User: The target is an archaeal ABM domain-containing protein: MINVGLYYRVKKGHEEEFERTFNSVMAMIKSSGMGIKEVRLYRDVNDPQQYMIFTEWESLEKFKDFIASRPFKETTEYGKSILEEMPKNRIFMNETSI
The starting design is a 66-residue minibinder: RLRIRLRSDGSPESSEEVRRRVERATRRAVEILRDIREVSPDSSFTEVVMPFRANGRPFTLTVEED

In silico complex, binder last:
Amino acid sequence: MINVGLYYRVKKGHEEEFERTFNSVMAMIKSSGMGIKEVRLYRDVNDPQQYMIFTEWESLEKFKDFIASRPFKETTEYGKSILEEMPKNRIFMNETSI
Amino acid sequence: RLRIRLRSDGSPESSEEVRRRVERATRRAVEILRDIREVSPDSSFTEVVMPFRANGRPFTLTVEED
Repeated sequence: MINVGLYYRVKKGHEEEFERTFNSVMAMIKSSGMGIKEVRLYRDVNDPQQYMIFTEWESLEKFKDFIASRPFKETTEYGKSILEEMPKNRIFMNETSI
Repeated sequence: RLRIRLRSDGSPESSEEVRRRVERATRRAVEILRDIREVSPDSSFTEVVMPFRANGRPFTLTVEED
């Protein structure tokens, strides 16, 4: 099991569009059985352009399969039009993974 | 280019167990970063965070790619 935080800075005025895109992607992921155990969208209360998607995966391999997938690549390309900067990823490995 | 940071609550890093754990965690983090880059070569900044315990004390290793 691993946790991945995906950090996004959304262009001003595109926040609702980002949230709608998130919901659409989540519906697709749930229907595809990609080994995701948890997904939550967070917005910084002090900076409405800053979002974080918290994810929990069965394994690193499942996360790698997701980011290599066509839906993820297509969503990432679309995201360039509504994001101010390239997304950042933070991967949390637990002690037992070492 | 990789940046490696070890964080602890004021404890020295001299113990053999700490050293061994850091070496293993670093090797694993580098493997993860390479795997992510391979499947997503145009990906954003990626950071691997590995909390671990050695001699009953908490440590956090962070490995990131520039």
Where do they meet?

Advisor: The binder's first helix lies against a helical face of the target that includes Leu60, Phe63, Lys64, Ile67 and Ala68. Its second strand runs alongside the target's Lys88 to Phe92 strand, pairing through backbone hydrogen bonds and continuing past Met93 and Glu95. All structures and binding outcomes here come from computation, not experiment.

User: What does D35L, in the binder's first helix, do?

Advisor: It is predicted to impair binding. Asp35 rests against the target's Lys64 and forms a salt bridge with it. Leucine has no charge and hardly reaches that lysine, so the lost pairing is a likely cause. The starting design remains the current lead.

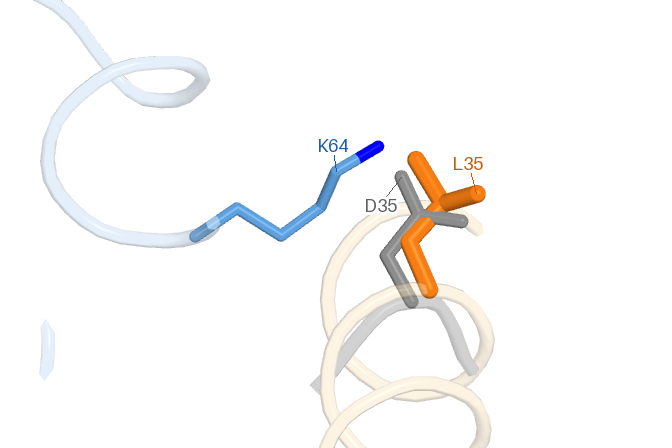
D35L is shown with target Lys64, with the old side chain gray, the new one orange and target residues blue. Throughout, dashed lines are the polar contacts of just the one model drawn; a bond that most other predictions lack is treated as absent in the text.

User: And R53E, in the second strand?

Advisor: Predicted binding is essentially unchanged. Arg53 hydrogen-bonds through its backbone to the target's Glu95, while Glu53 makes no lasting contact. Since even a charge reversal is tolerated, this position seems to contribute little. The mutation is not kept.

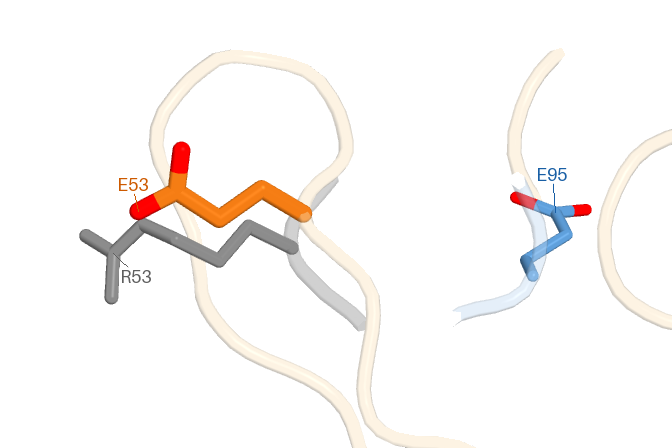
A close-up shows R53E with target Glu95.

User: What about S40Q, in the loop after the first helix?

Advisor: This mutant is predicted to improve binding. Ser40 only grazes the target's Ile67, whereas the longer glutamine hydrogen-bonds to the target's Asn89. Extra reach with a polar tip plausibly explains the gain. Elsewhere, binder Asp42 gains a salt bridge with Lys80, and binder Pro51 settles against Met93 and Asn94. The S40Q mutant becomes the current lead.

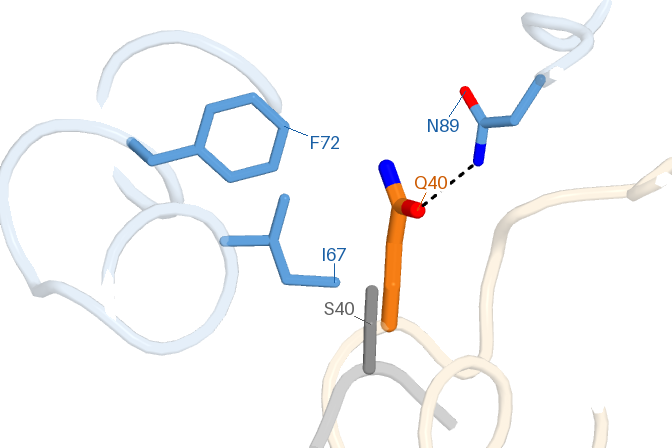
S40Q appears with target Ile67, Phe72 and Asn89.

User: How does V49L, in the second strand, compare with that?

Advisor: The prediction is that it impairs binding. Val49 makes backbone hydrogen bonds with the target's Ile91 and Met93, and its side chain lies on Phe92. Leucine keeps all of this and also touches Arg90, but binder Pro51 loses contact with Met93 and Asn94. Valine branches close to the backbone, which suits strands and may make it the better fit. The current lead stands.

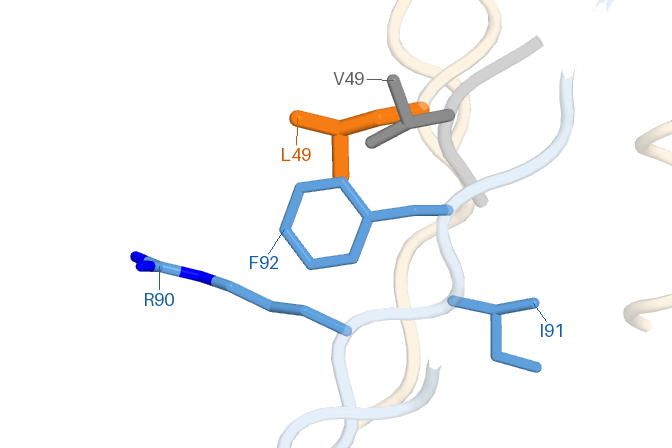
V49L is drawn beside target Arg90, Ile91 and Phe92.

User: What happens with F52Y, further along that strand?

Advisor: It is predicted to impair binding severely. Phe52 only brushes the target's Glu95 and Ile98. Tyrosine presses against Glu95, and binder Arg21 and Arg24 gain salt bridges to that residue, while binder Pro51 and Arg53 lose their packing there. This end of the interface rearranges, but the contacts do not explain so large a penalty for an added hydroxyl. Phe52 stays.

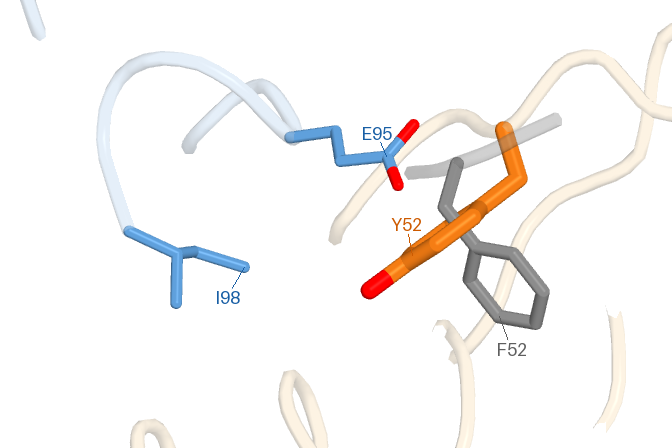
The view shows F52Y with target Glu95 and Ile98.

User: And E47R, in the same strand?

Advisor: Here the model predicts greatly impaired binding. Glu47 forms a salt bridge with the target's Arg90 and backbone hydrogen bonds with Asn89 and Ile91. Arginine puts a positive charge beside Arg90, and both the backbone bond and binder Gln40's bond to Asn89 disappear. Repulsion probably disturbs the strand pairing, and the mutant is dropped.

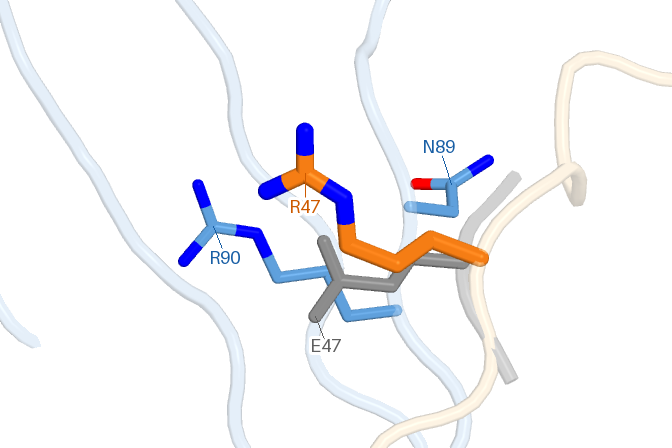
E47R is pictured with target Asn89 and Arg90.

User: What does V39W do at the end of the first helix?

Advisor: Binding is predicted to be impaired. Val39 sits against the target's Ile67 and Ala68. Tryptophan keeps Ile67 and reaches Phe72, but gives up Ala68, and binder Ile36 loses its own contact with Ile67. The large ring seems to unsettle packing that a compact side chain allows, so Val39 stays.

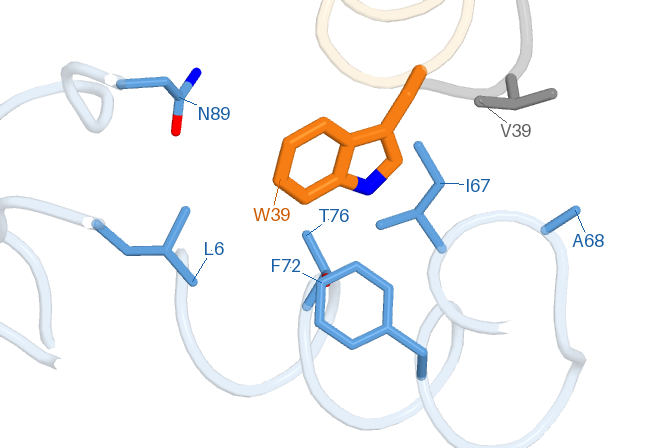
V39W is shown with target residues including Ile67, Ala68 and Phe72.

User: Back at position 52, what about F52L?

Advisor: This is predicted to impair binding, though less than tyrosine does. Leucine lies against the target's Glu95, which phenylalanine only skims, and binder Pro51 comes away from Met93, Asn94 and Glu95. Both replacements thus touch Glu95 more and fare worse. Phenylalanine may help position this stretch of the binder, although that is only an inference. The current lead is unchanged.

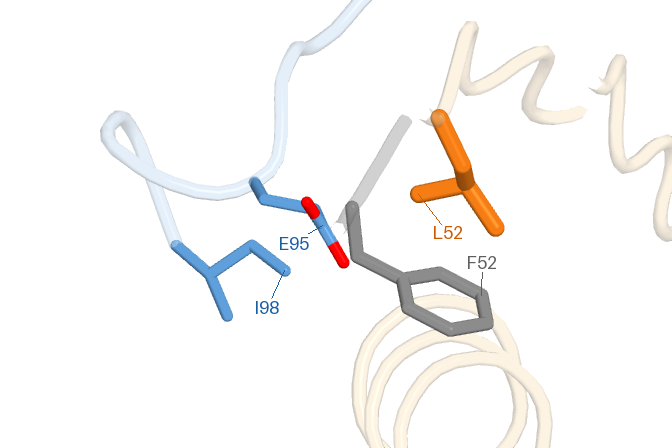
A close-up shows F52L with target Glu95 and Ile98.

User: How does E47K fare?

Advisor: It is predicted to impair binding sharply. Like arginine, lysine replaces the salt bridge to the target's Arg90 with neighboring positive charges. The backbone bond to Asn89 is again lost, as is the bond from binder Gln40. The same pattern from differently shaped side chains points to their shared charge. Glu47 is retained.

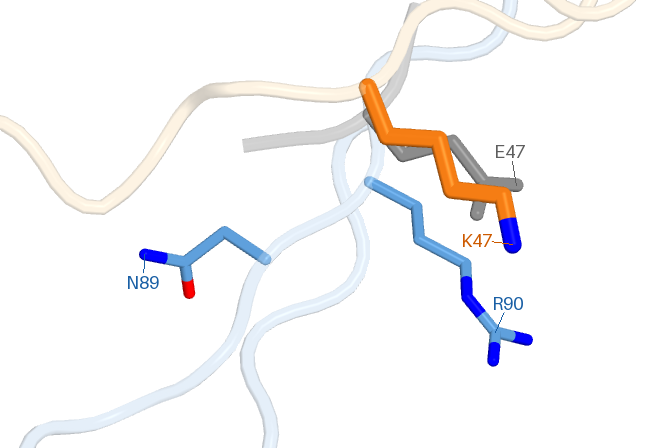
E47K appears beside target Asn89 and Arg90.

User: And S43Y, in the loop before the second strand?

Advisor: The mutation is expected to impair binding. Ser43 makes only glancing contact with the target's Met86, Pro87 and Asn89. Tyrosine lies against Phe72 and Asn89, but binder Gln40 loses its hydrogen bond to Asn89. The ring may crowd out that polar contact, and it is not carried forward.

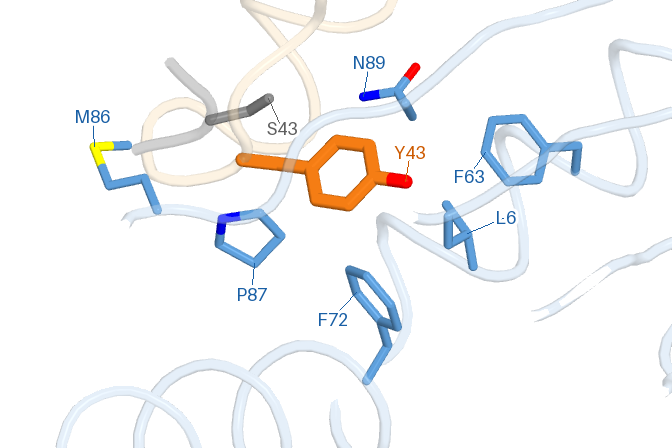
S43Y is drawn with target residues including Phe72, Met86, Pro87 and Asn89.

User: What does E47S do?

Advisor: It leaves predicted binding about the same. Serine gives up the salt bridge and packing with the target's Arg90, yet preserves the backbone bonds to Asn89 and Ile91. The salt bridge therefore looks dispensable, and the penalties for arginine and lysine more likely reflect repulsion and disturbed pairing. The current lead keeps Glu47.

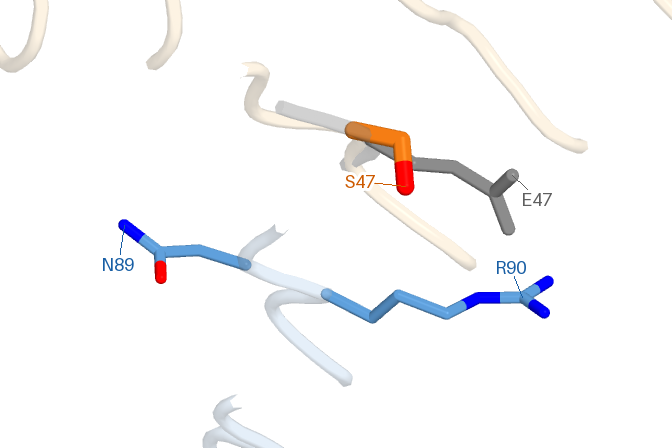
The view shows E47S with target Asn89 and Arg90.

User: What about P51V, in the second strand?

Advisor: No real change in binding is predicted. Pro51 rests on the target's Met93, Asn94 and Glu95. Valine has the backbone NH that proline lacks, and it makes backbone hydrogen bonds with Met93 and Glu95 instead. Longer strand pairing apparently trades evenly with the proline's packing, and Pro51 stays.

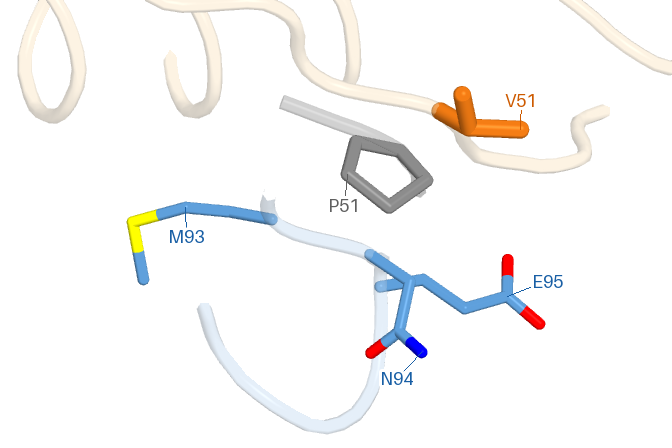
P51V is pictured with target Met93, Asn94 and Glu95.

User: How about S44I, in the loop?

Advisor: Predicted binding holds roughly level. Ser44 touches the target's Met86, while isoleucine reaches Phe72, Thr76, Pro87 and Asn89. Binder Pro41 also gains packing, but binder Asp42 loses its salt bridge and Pro51 loses contact with Met93 and Asn94. The gains and losses may cancel, and the mutation is not adopted.

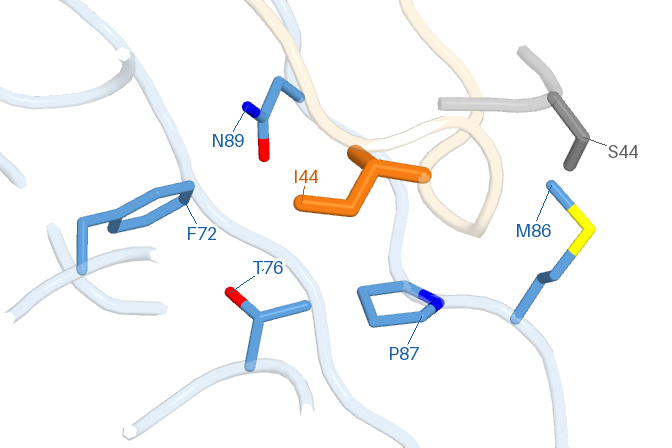
S44I is shown with target Phe72, Thr76, Met86, Pro87 and Asn89, with the old binder laid onto the new pose.

User: And F45E, at the start of the second strand?

Advisor: It is predicted to improve binding. Phe45 lies on the target's Lys88 and makes a backbone hydrogen bond with Asn89. Glutamate keeps that bond, adds one to Pro87 and rests on Met86. Binder Ser44 now hydrogen-bonds to Asn89 and Gln40 packs against Ile67, although Asp42 loses its salt bridge to Lys80. Glu45 forms no salt bridge itself, so the benefit may come from longer backbone pairing and a better seated loop. This mutant, carrying S40Q and F45E, becomes the current lead.

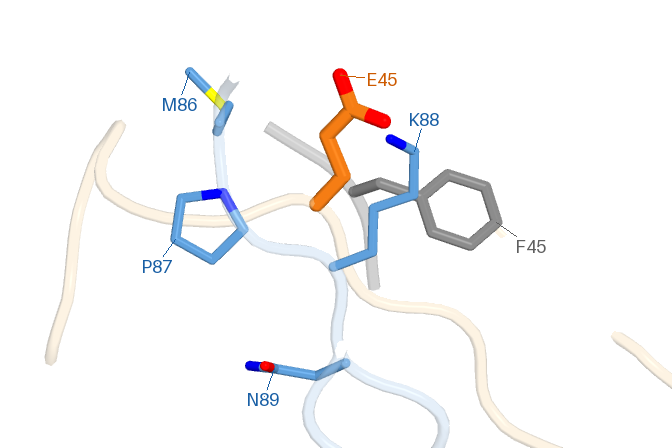
F45E appears with target Met86, Pro87, Lys88 and Asn89.

User: What does I32Q do in the first helix?

Advisor: Against the current lead, it is predicted to impair binding. Ile32 nestles against the target's Leu60 and Met93. Glutamine still touches both and adds a hydrogen bond to Lys64, but binder Ile36 loses Phe63 and Ile91, and Gln40 loses its bond to Asn89. A polar amide probably suits this greasy patch poorly, so Ile32 stays.

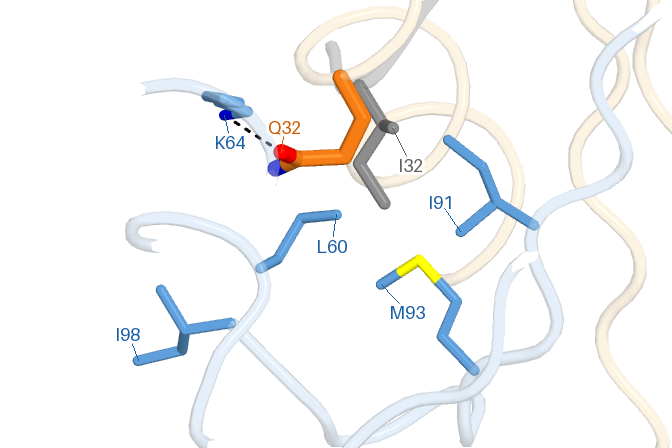
I32Q is drawn with target residues including Leu60, Lys64 and Met93.

User: And I36V, one helical turn along?

Advisor: This mutant is computed to impair binding. Ile36 packs against the target's Phe63, Lys64, Ile67 and Ile91, spanning helix and strand. Valine, one carbon smaller, only grazes Ile67 and Ile91, and binder Pro51 loses its contacts too. The shorter side chain likely leaves the space underfilled, and the current lead stands.

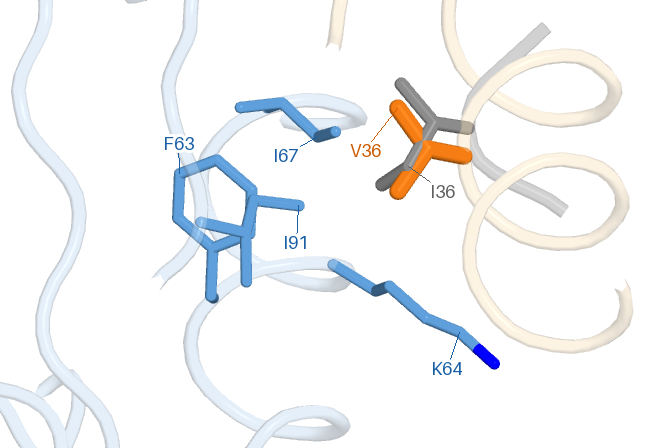
A close-up shows I36V with target Phe63, Lys64, Ile67 and Ile91.

User: Which design comes out best overall?

Advisor: The one carrying S40Q and F45E, which has a confidently modelled interface and is predicted to bind far better than the starting design.
Its sequence is: RLRIRLRSDGSPESSEEVRRRVERATRRAVEILRDIREVQPDSSETEVVMPFRANGRPFTLTVEED

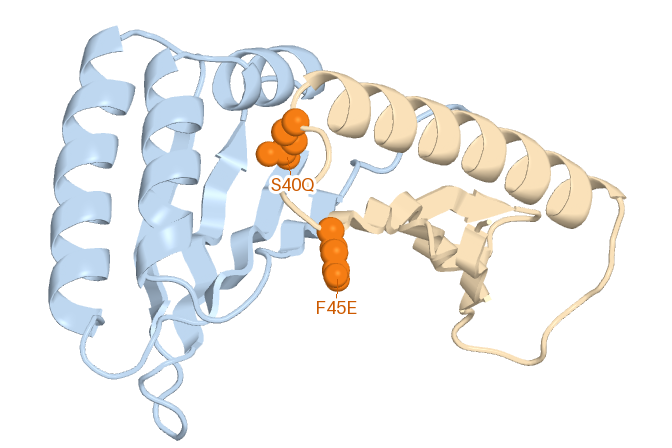
The whole final complex shows the target in pale blue, the binder in pale orange and the side chains that differ from the start as orange spheres.

User: What does this target want from a binder?

Advisor: The predictions favor a helix with closely fitted hydrophobic side chains: binder Ile32 on the target's Leu60 and Met93, Ile36 among Phe63, Ile67 and Ile91, and compact Val39 on Ile67 and Ala68. Beside them, they favor an acidic residue at binder position 35 to meet the target's Lys64.

They also favor a strand paired through its backbone from the target's Pro87 to Met93, with glutamate at binder position 45, glutamate or serine at 47, valine at 49 and phenylalanine at 52. In the preceding loop, binder Gln40 supplies a hydrogen bond to the target's Asn89. Binder positions 44, 51 and 53 tolerate the replacements tried.

Above all, the predictions argue against a positive charge at binder position 47, next to the target's Arg90, and against tyrosine at 52. They also disfavor bulky rings at 39 and 43, a polar residue at 32, a shorter one at 36, and leucine at 35, 49 or 52. Added contacts alone are a poor guide, since several mutants gain them while disturbing their neighbors and are predicted to bind less well.